A binder for this site has to cover exposed hydrocarbon on a helical surface while accommodating the polar side chains around it and the backbone of a neighbouring β-strand. Water must leave all of these, and polar groups give it up at a cost. The target is an archaeal transcription regulator AsnC/Lrp ligand binding domain-containing protein, possibly just one domain of it, and the binder is a 122-residue nanobody.

Target sequence: MFRPRVLEAGITKLRLVSYVLIQLAPGTTKTAAKAISKIKGVKMAHAVTGPFDVIAFVEVPDLTTLSDLILAKIQNIEGVEKTQTAIVVTPDMLTPSLPRNRKNKTSDSA

Starting nanobody: AVQLQASGGGFVQPGGSLRLSCAASGFTSGILTMGWFRQAPGKEREFVSAIRWSDGGTYYADSVKGRFTISRDNSKNTVYLQMNSLRAEDTATYYCAAFALSSSGLTFNDYWGQGTQVTVSS

Computed backbone of the complex, before any changes:
């Protein structure tokens, strides 16, 4: 009923959780799903029906690590073609608008 | 329409240099990271290098460290790959990729260019 203690001072763990939707080349699903599941930061990876071949559940510290994992790891697996990543958002973990904050942060370099 | 246009490939002797460029257009939302991959005939595509938009941080595959340098021009949404001390094993089609917010604003997607050929041969 009451959630008065939001994450306060001493909170050093910022987690970014996402679902990565992965399209694969035909015939590569079993091998690729297994390889994806072994990547550090990937908690689960399952072959699925529908317009995507694998859905991976990914937990990393930040967007920087997420983009590294997508480009340097997942996309480096044989058969991986396209990915889409949906960020998990909860009311308690809301952050400022990321694209506008990145643009505004250039003024902080003074 | 989102496009990544890679250029700068060519024929070069071992020990030579090339500079690749990748220009991104049609992105209405921010790019988080851009990078380069390569694929030689009969081999799997492999990661080469990437640069982050937020802080300019760079990283490289072990096979190219010390020889390749990635850089960017934020005013043009363009990345460059300076390739020095080229070897025969660097022969491949080089692809530019970006990780960016989709035009709908709902997901982060990877986007791919057509590629540019680099051939290192005597």

Every structure and every effect on binding described here is computed, and none is measured. Numbering runs sequentially along each chain, without an antibody scheme, and residues are the binder's unless assigned to the target. Each design is made from, and compared with, the best so far, called the parent sequence.

The first design is Ser54→Asn in CDR2, where serine only grazes target Thr64. Computed against the parent sequence, the substitution is positive for binding. Asparagine forms a hydrogen bond to that threonine, probably because its amide reaches farther than a serine hydroxyl. Asn54 is carried forward.

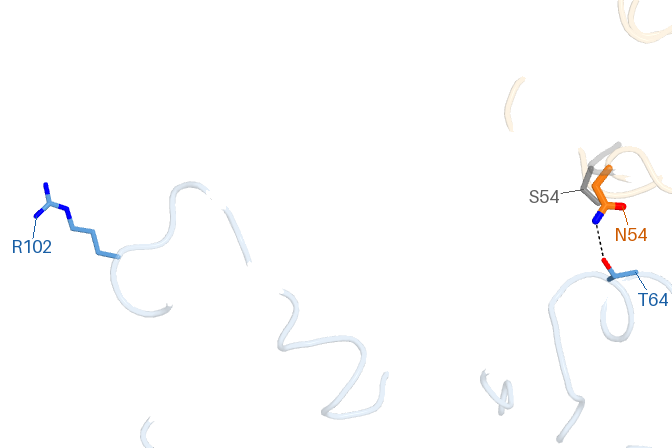
Ser54→Asn is shown with target Thr64 and Arg102, the old side chain in gray, the new in orange and target residues in blue. Only one of the repeated predictions is pictured each time, with dashes for its possible hydrogen bonds; the text follows the consensus of the predictions, so the two can differ.

Arg52→Leu replaces a CDR2 residue that lies against target Thr64 and forms a salt bridge with target Asp68. In this variant, the predicted interaction is greatly weakened. No reliable binding arrangement emerges, plausibly because leucine offers the carboxylate neither charge nor hydrogen bonds.

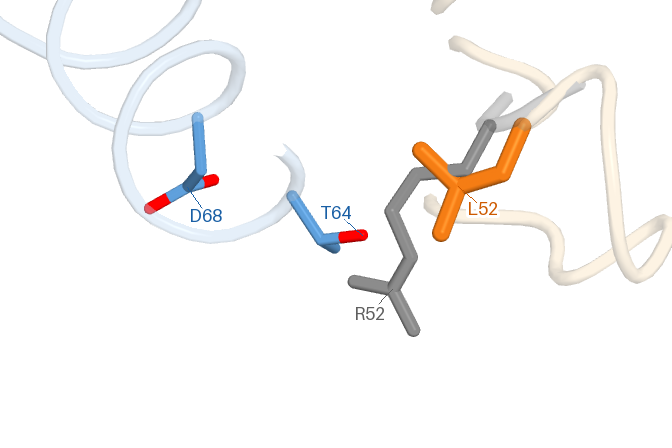
Arg52→Leu is shown with target Thr64 and Asp68.

Phe108→Tyr/Asp110→Glu alters CDR3. Phe108 touches target Leu63 and Ile87 and pairs its backbone with target Thr85, while Asp110 hydrogen-bonds to target Gln75 and Thr83 and contacts target Lys82. Predicted affinity turns out lower. Tyrosine retains the old contacts, but Glu110 loses backbone pairing with target Thr83, and Phe99 and Trp112 lose some packing. The longer acid may disturb the fit, though neither substitution is tested alone.

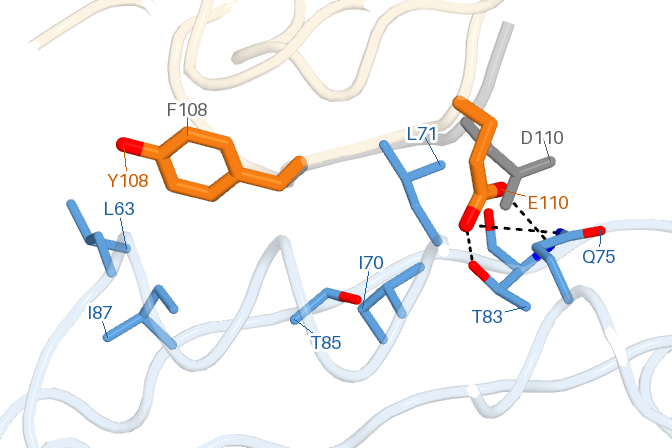
Phe108→Tyr/Asp110→Glu is shown with target residues including Leu63, Gln75, Thr83 and Ile87.

Arg52→Leu/Asn109→Gln changes the arginine paired with target Asp68 and a CDR3 residue resting against target Gln84. Interaction is predicted to be strongly disfavoured. The complex cannot be modelled reliably, and since Leu52 alone does as much, we learn little about Gln109.

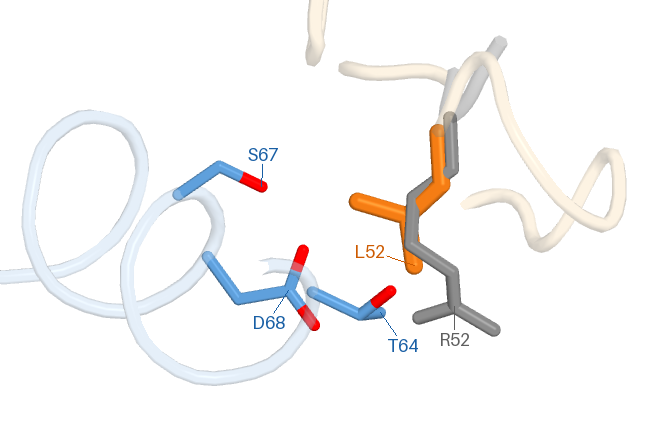
Arg52→Leu is overlaid on the earlier pose beside target Thr64, Ser67 and Asp68.

Asn54→Tyr/Phe108→Leu replaces the amide bonded to target Thr64 and the ring touching target Leu63 and Ile87. The model expects binding to fall sharply. With no dependable structure, a lost hydrogen bond and reduced hydrophobic cover both remain possible causes.

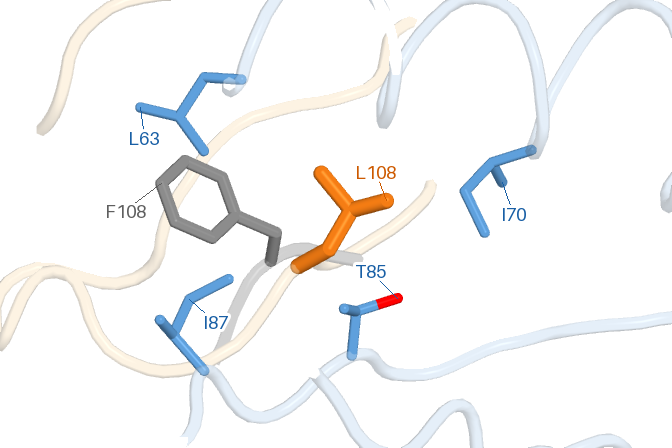
Phe108→Leu is overlaid on the earlier pose beside target Leu63, Ile70, Thr85 and Ile87.

Leu32→Tyr changes a CDR1 residue that contacts target Leu63. In predicted binding, this design is far inferior to the parent sequence. Tyrosine keeps that contact, but the binder shifts, breaking hydrogen bonds from Arg45 to the target Glu81 backbone and from Tyr59 to target Asp68. Accommodating the bulky ring seems to have costs far across the interface.

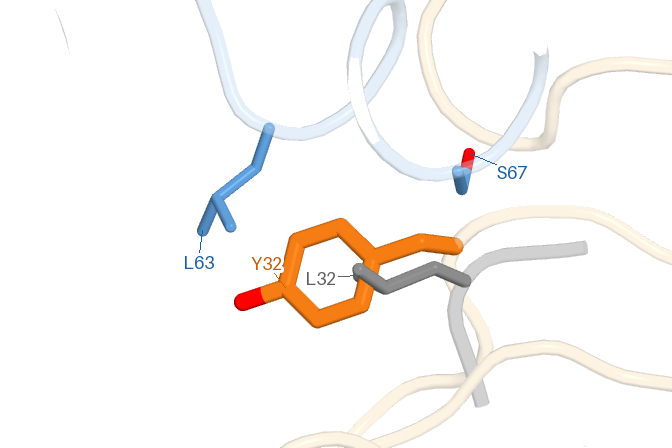
Leu32→Tyr is shown with target Leu63 and Ser67.

Phe99→Thr replaces a CDR3 ring nestled among target Leu66, Ser67, Ile70, Leu71 and Thr85. The computed effect is strongly negative for binding. The binder's placement is uncertain, but a small polar side chain probably cannot cover this largely hydrophobic patch.

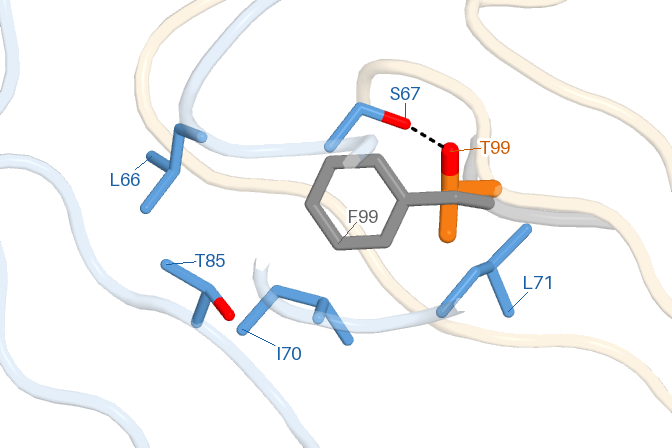
Phe99→Thr is shown with target Leu66, Ser67, Ile70, Leu71 and Thr85.

Thr33→Phe changes a CDR1 residue that hydrogen-bonds to target Ser67 and touches target Leu71. The modelled interaction is much weakened, with no trustworthy pose. Phenylalanine cannot replace the hydroxyl's hydrogen bond, and its rigid ring may crowd the helix.

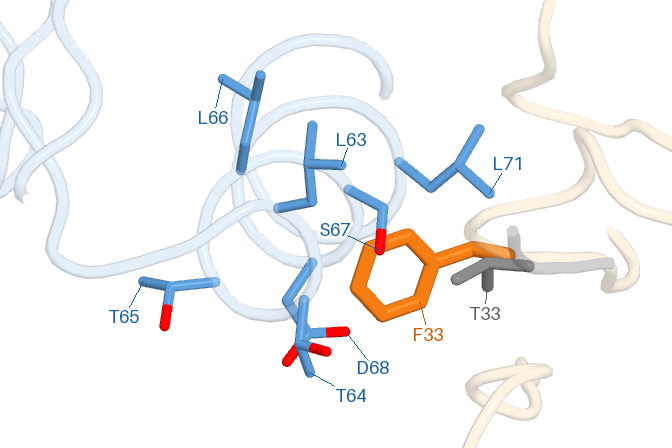
Thr33→Phe is overlaid on the earlier pose beside target residues including Ser67, Asp68 and Leu71.

Asp110→Ile exchanges the acid bonded to target Gln75 and Thr83 for a branched hydrocarbon. Predicted affinity turns out much lower. Isoleucine touches target Ile70, Leu71 and Gln75, but the position's hydrogen bonds vanish, as do those from Arg45 to target Gln75 and Glu81. New hydrophobic contact apparently does not repay the loss of a polar network.

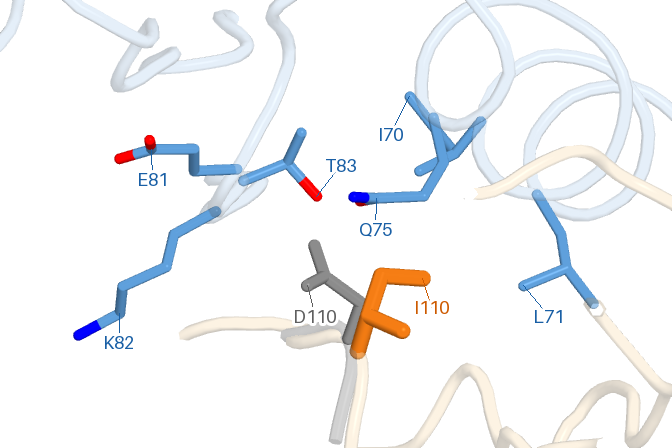
Asp110→Ile is shown with target residues including Ile70, Leu71, Gln75 and Thr83.

Phe99→Leu puts an aliphatic side chain where the ring meets the target helix around Ile70 and Leu71. Interaction is expected to be strongly disfavoured. Leucine reaches only target Ser67 and Ile70, the binder moves, and Leu32 leaves target Leu63. Hydrophobicity alone seems insufficient without the ring's breadth.

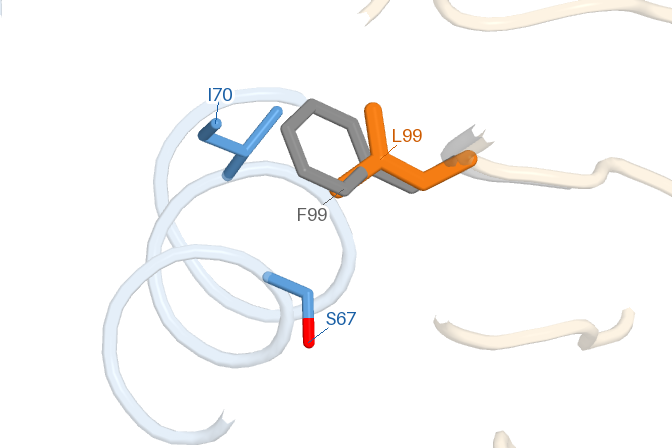
Phe99→Leu is shown with target Ser67 and Ile70, the old binder overlaid on the new pose.

Phe108→His/Asn109→Gln changes neighbours that touch target Leu63 and Ile87, and target Gln84, respectively. The model expects binding to fall steeply and finds no convincing arrangement. Polar histidine may suit the hydrophobic target residues poorly, although Gln109 could also contribute.

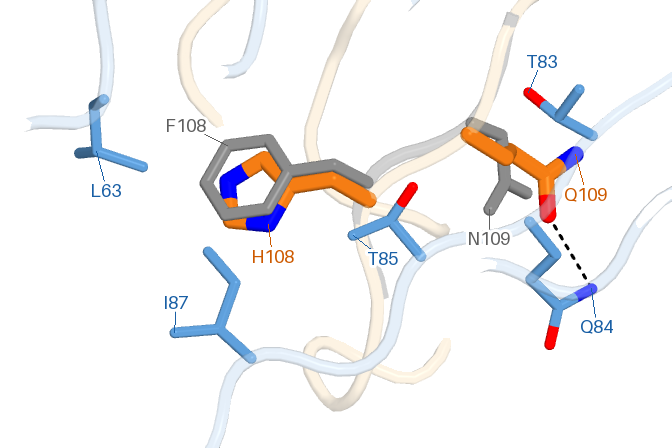
Phe108→His/Asn109→Gln is shown with target Leu63, Thr83, Gln84, Thr85 and Ile87.

Asp110→Gln places a neutral amide where aspartate bonds to target Gln75 and Thr83. In predicted binding, the design is far inferior to the parent sequence. Its contacts cannot be assigned reliably. Together with the glutamate and isoleucine designs, this suggests that both short reach and a carboxylate matter here.

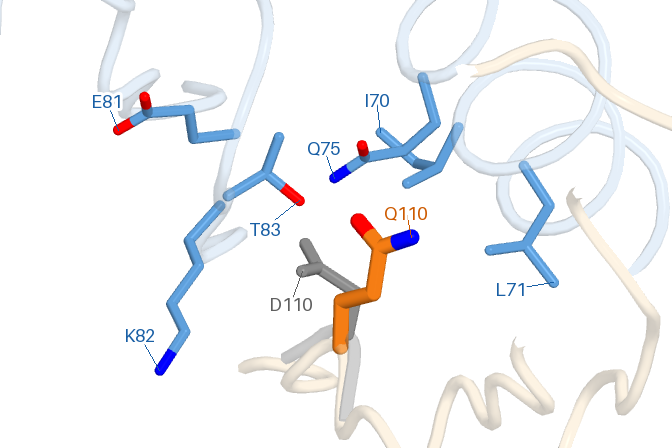
Asp110→Gln is overlaid on the earlier pose beside target residues including Gln75, Lys82 and Thr83.

Arg52→Lys swaps one cation for another beside target Thr64 and Asp68. Computed against the parent sequence, it is negative for binding. Lysine still touches the threonine but makes no salt bridge, and Asn54 loses its hydrogen bond. The penalty is milder than with leucine, so charge may help, but arginine's reach and forked guanidinium probably matter too.

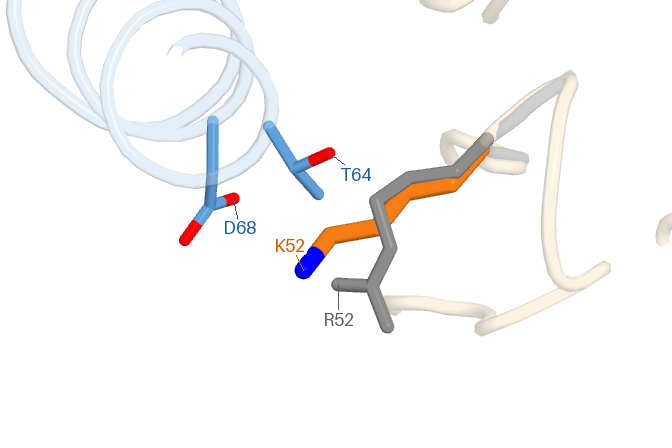
Arg52→Lys is shown with target Thr64 and Asp68.

Leu32→Gln introduces an amide at the contact with target Leu63. In this variant, the predicted interaction is roughly preserved, and so is that contact. Flexible glutamine seems to fit where tyrosine's ring does not. With no clear gain, the parent sequence keeps Leu32.

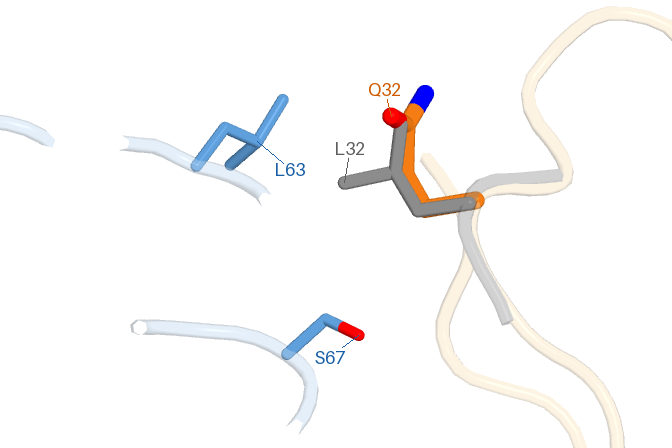
Leu32→Gln is shown with target Leu63 and Ser67.

Ala98→Leu/Asn109→His changes a CDR3 alanine that just brushes target Leu71 and the asparagine against target Gln84. Predicted affinity turns out much lower. No credible pose is available, so contacts cannot explain the result or separate the substitutions.

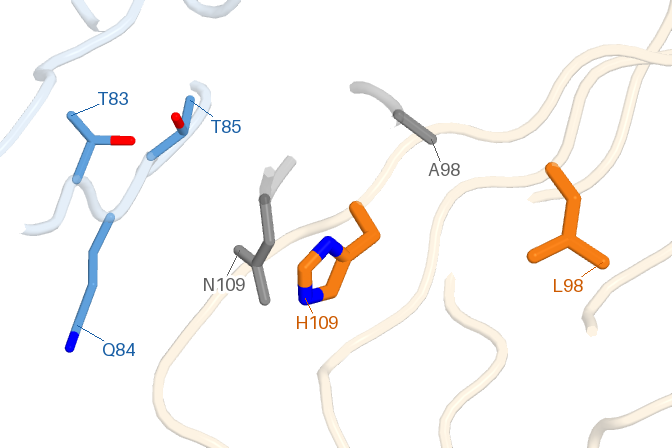
Ala98→Leu/Asn109→His is shown with target Thr83, Gln84 and Thr85.

Thr33→Gln/Tyr59→His changes the threonine contacting target Ser67 and Leu71 and a CDR2 tyrosine hydrogen-bonded to target Asp68. Interaction is predicted to be favoured. Gln33 keeps threonine's contacts and adds a hydrogen bond to that aspartate, which His59 also bonds. Leu32 gains contact with target Ser67, while Asn54 loses its bond to target Thr64 and Phe99 leaves target Thr85. Fuller pairing of the carboxylate may explain the gain, but neither substitution can be credited alone. Both join the parent sequence.

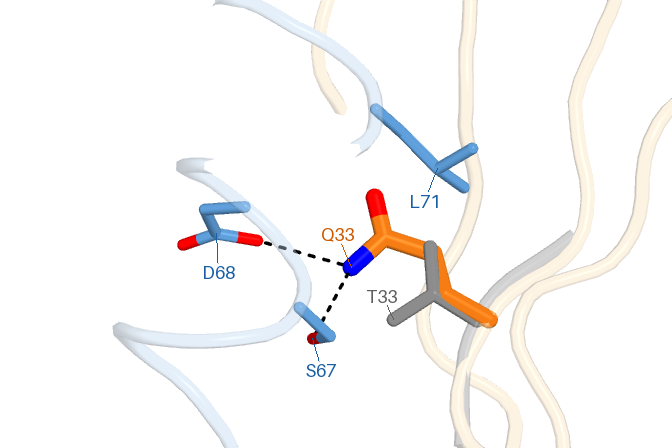
Thr33→Gln is shown with target Ser67, Asp68 and Leu71.

Phe99→Met replaces the ring that now touches target Ser67, Ile70 and Leu71. The model expects binding to fall sharply. Methionine reaches the same residues, but Trp112 loses contact with target Gln75 and Lys82. Local contacts do not explain so large a drop; perhaps the rigid ring also braces CDR3.

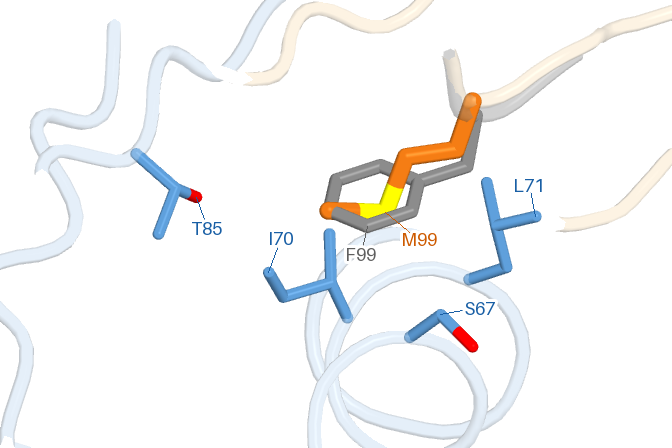
Phe99→Met is shown with target Ser67, Ile70, Leu71 and Thr85.

Gln33→Phe replaces the amide bonded to target Ser67 and Asp68 and lying against target Leu71. In predicted binding, this design is far inferior to the parent sequence. As before, phenylalanine here yields no reliable complex, consistent with a need for hydrogen bonding at this position.

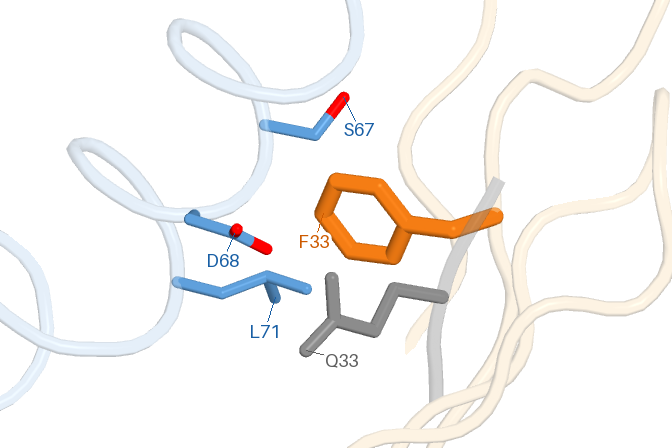
Gln33→Phe is shown with target Ser67, Asp68 and Leu71.

The best design overall is Thr33→Gln/Ser54→Asn/Tyr59→His. It is predicted to bind far better than the starting nanobody, with moderate confidence in the modelled interface.

Final sequence: AVQLQASGGGFVQPGGSLRLSCAASGFTSGILQMGWFRQAPGKEREFVSAIRWNDGGTHYADSVKGRFTISRDNSKNTVYLQMNSLRAEDTATYYCAAFALSSSGLTFNDYWGQGTQVTVSS

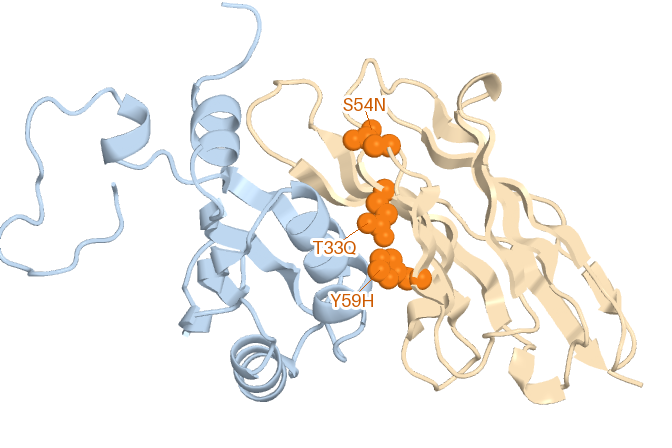
The final complex is shown with the target in pale blue, the binder in pale orange and side chains that differ from the start as orange spheres.

The predictions favour a binder with aromatic cover for the target's hydrophobic surface and closely fitted polar groups around it. Phe99 covers target Ile70 and Leu71, where smaller or more flexible replacements do much worse. Phe108 covers target Leu63 and Ile87, though its replacements are tested only in combination. Along the target strand, the backbones of Phe108 and Asp110 pair with target Thr85 and Thr83, and the short acid is preferred at position 110. Framework residues Phe37, Arg45, Phe47 and Trp112 add contacts around target Gln75, but are never varied.

Around target Asp68, the predictions favour arginine at position 52, supported by hydrogen-bonding side chains such as Gln33 and His59. Asn54 helps when introduced, although its hydrogen bond is absent from the final model, and position 32 accepts leucine or glutamine. The changes to avoid are large aromatic rings at positions 32 and 33, hydrocarbon in place of the charges at 52 and 110, and seemingly conservative swaps that sacrifice the geometry of Arg52, Phe99 or Asp110.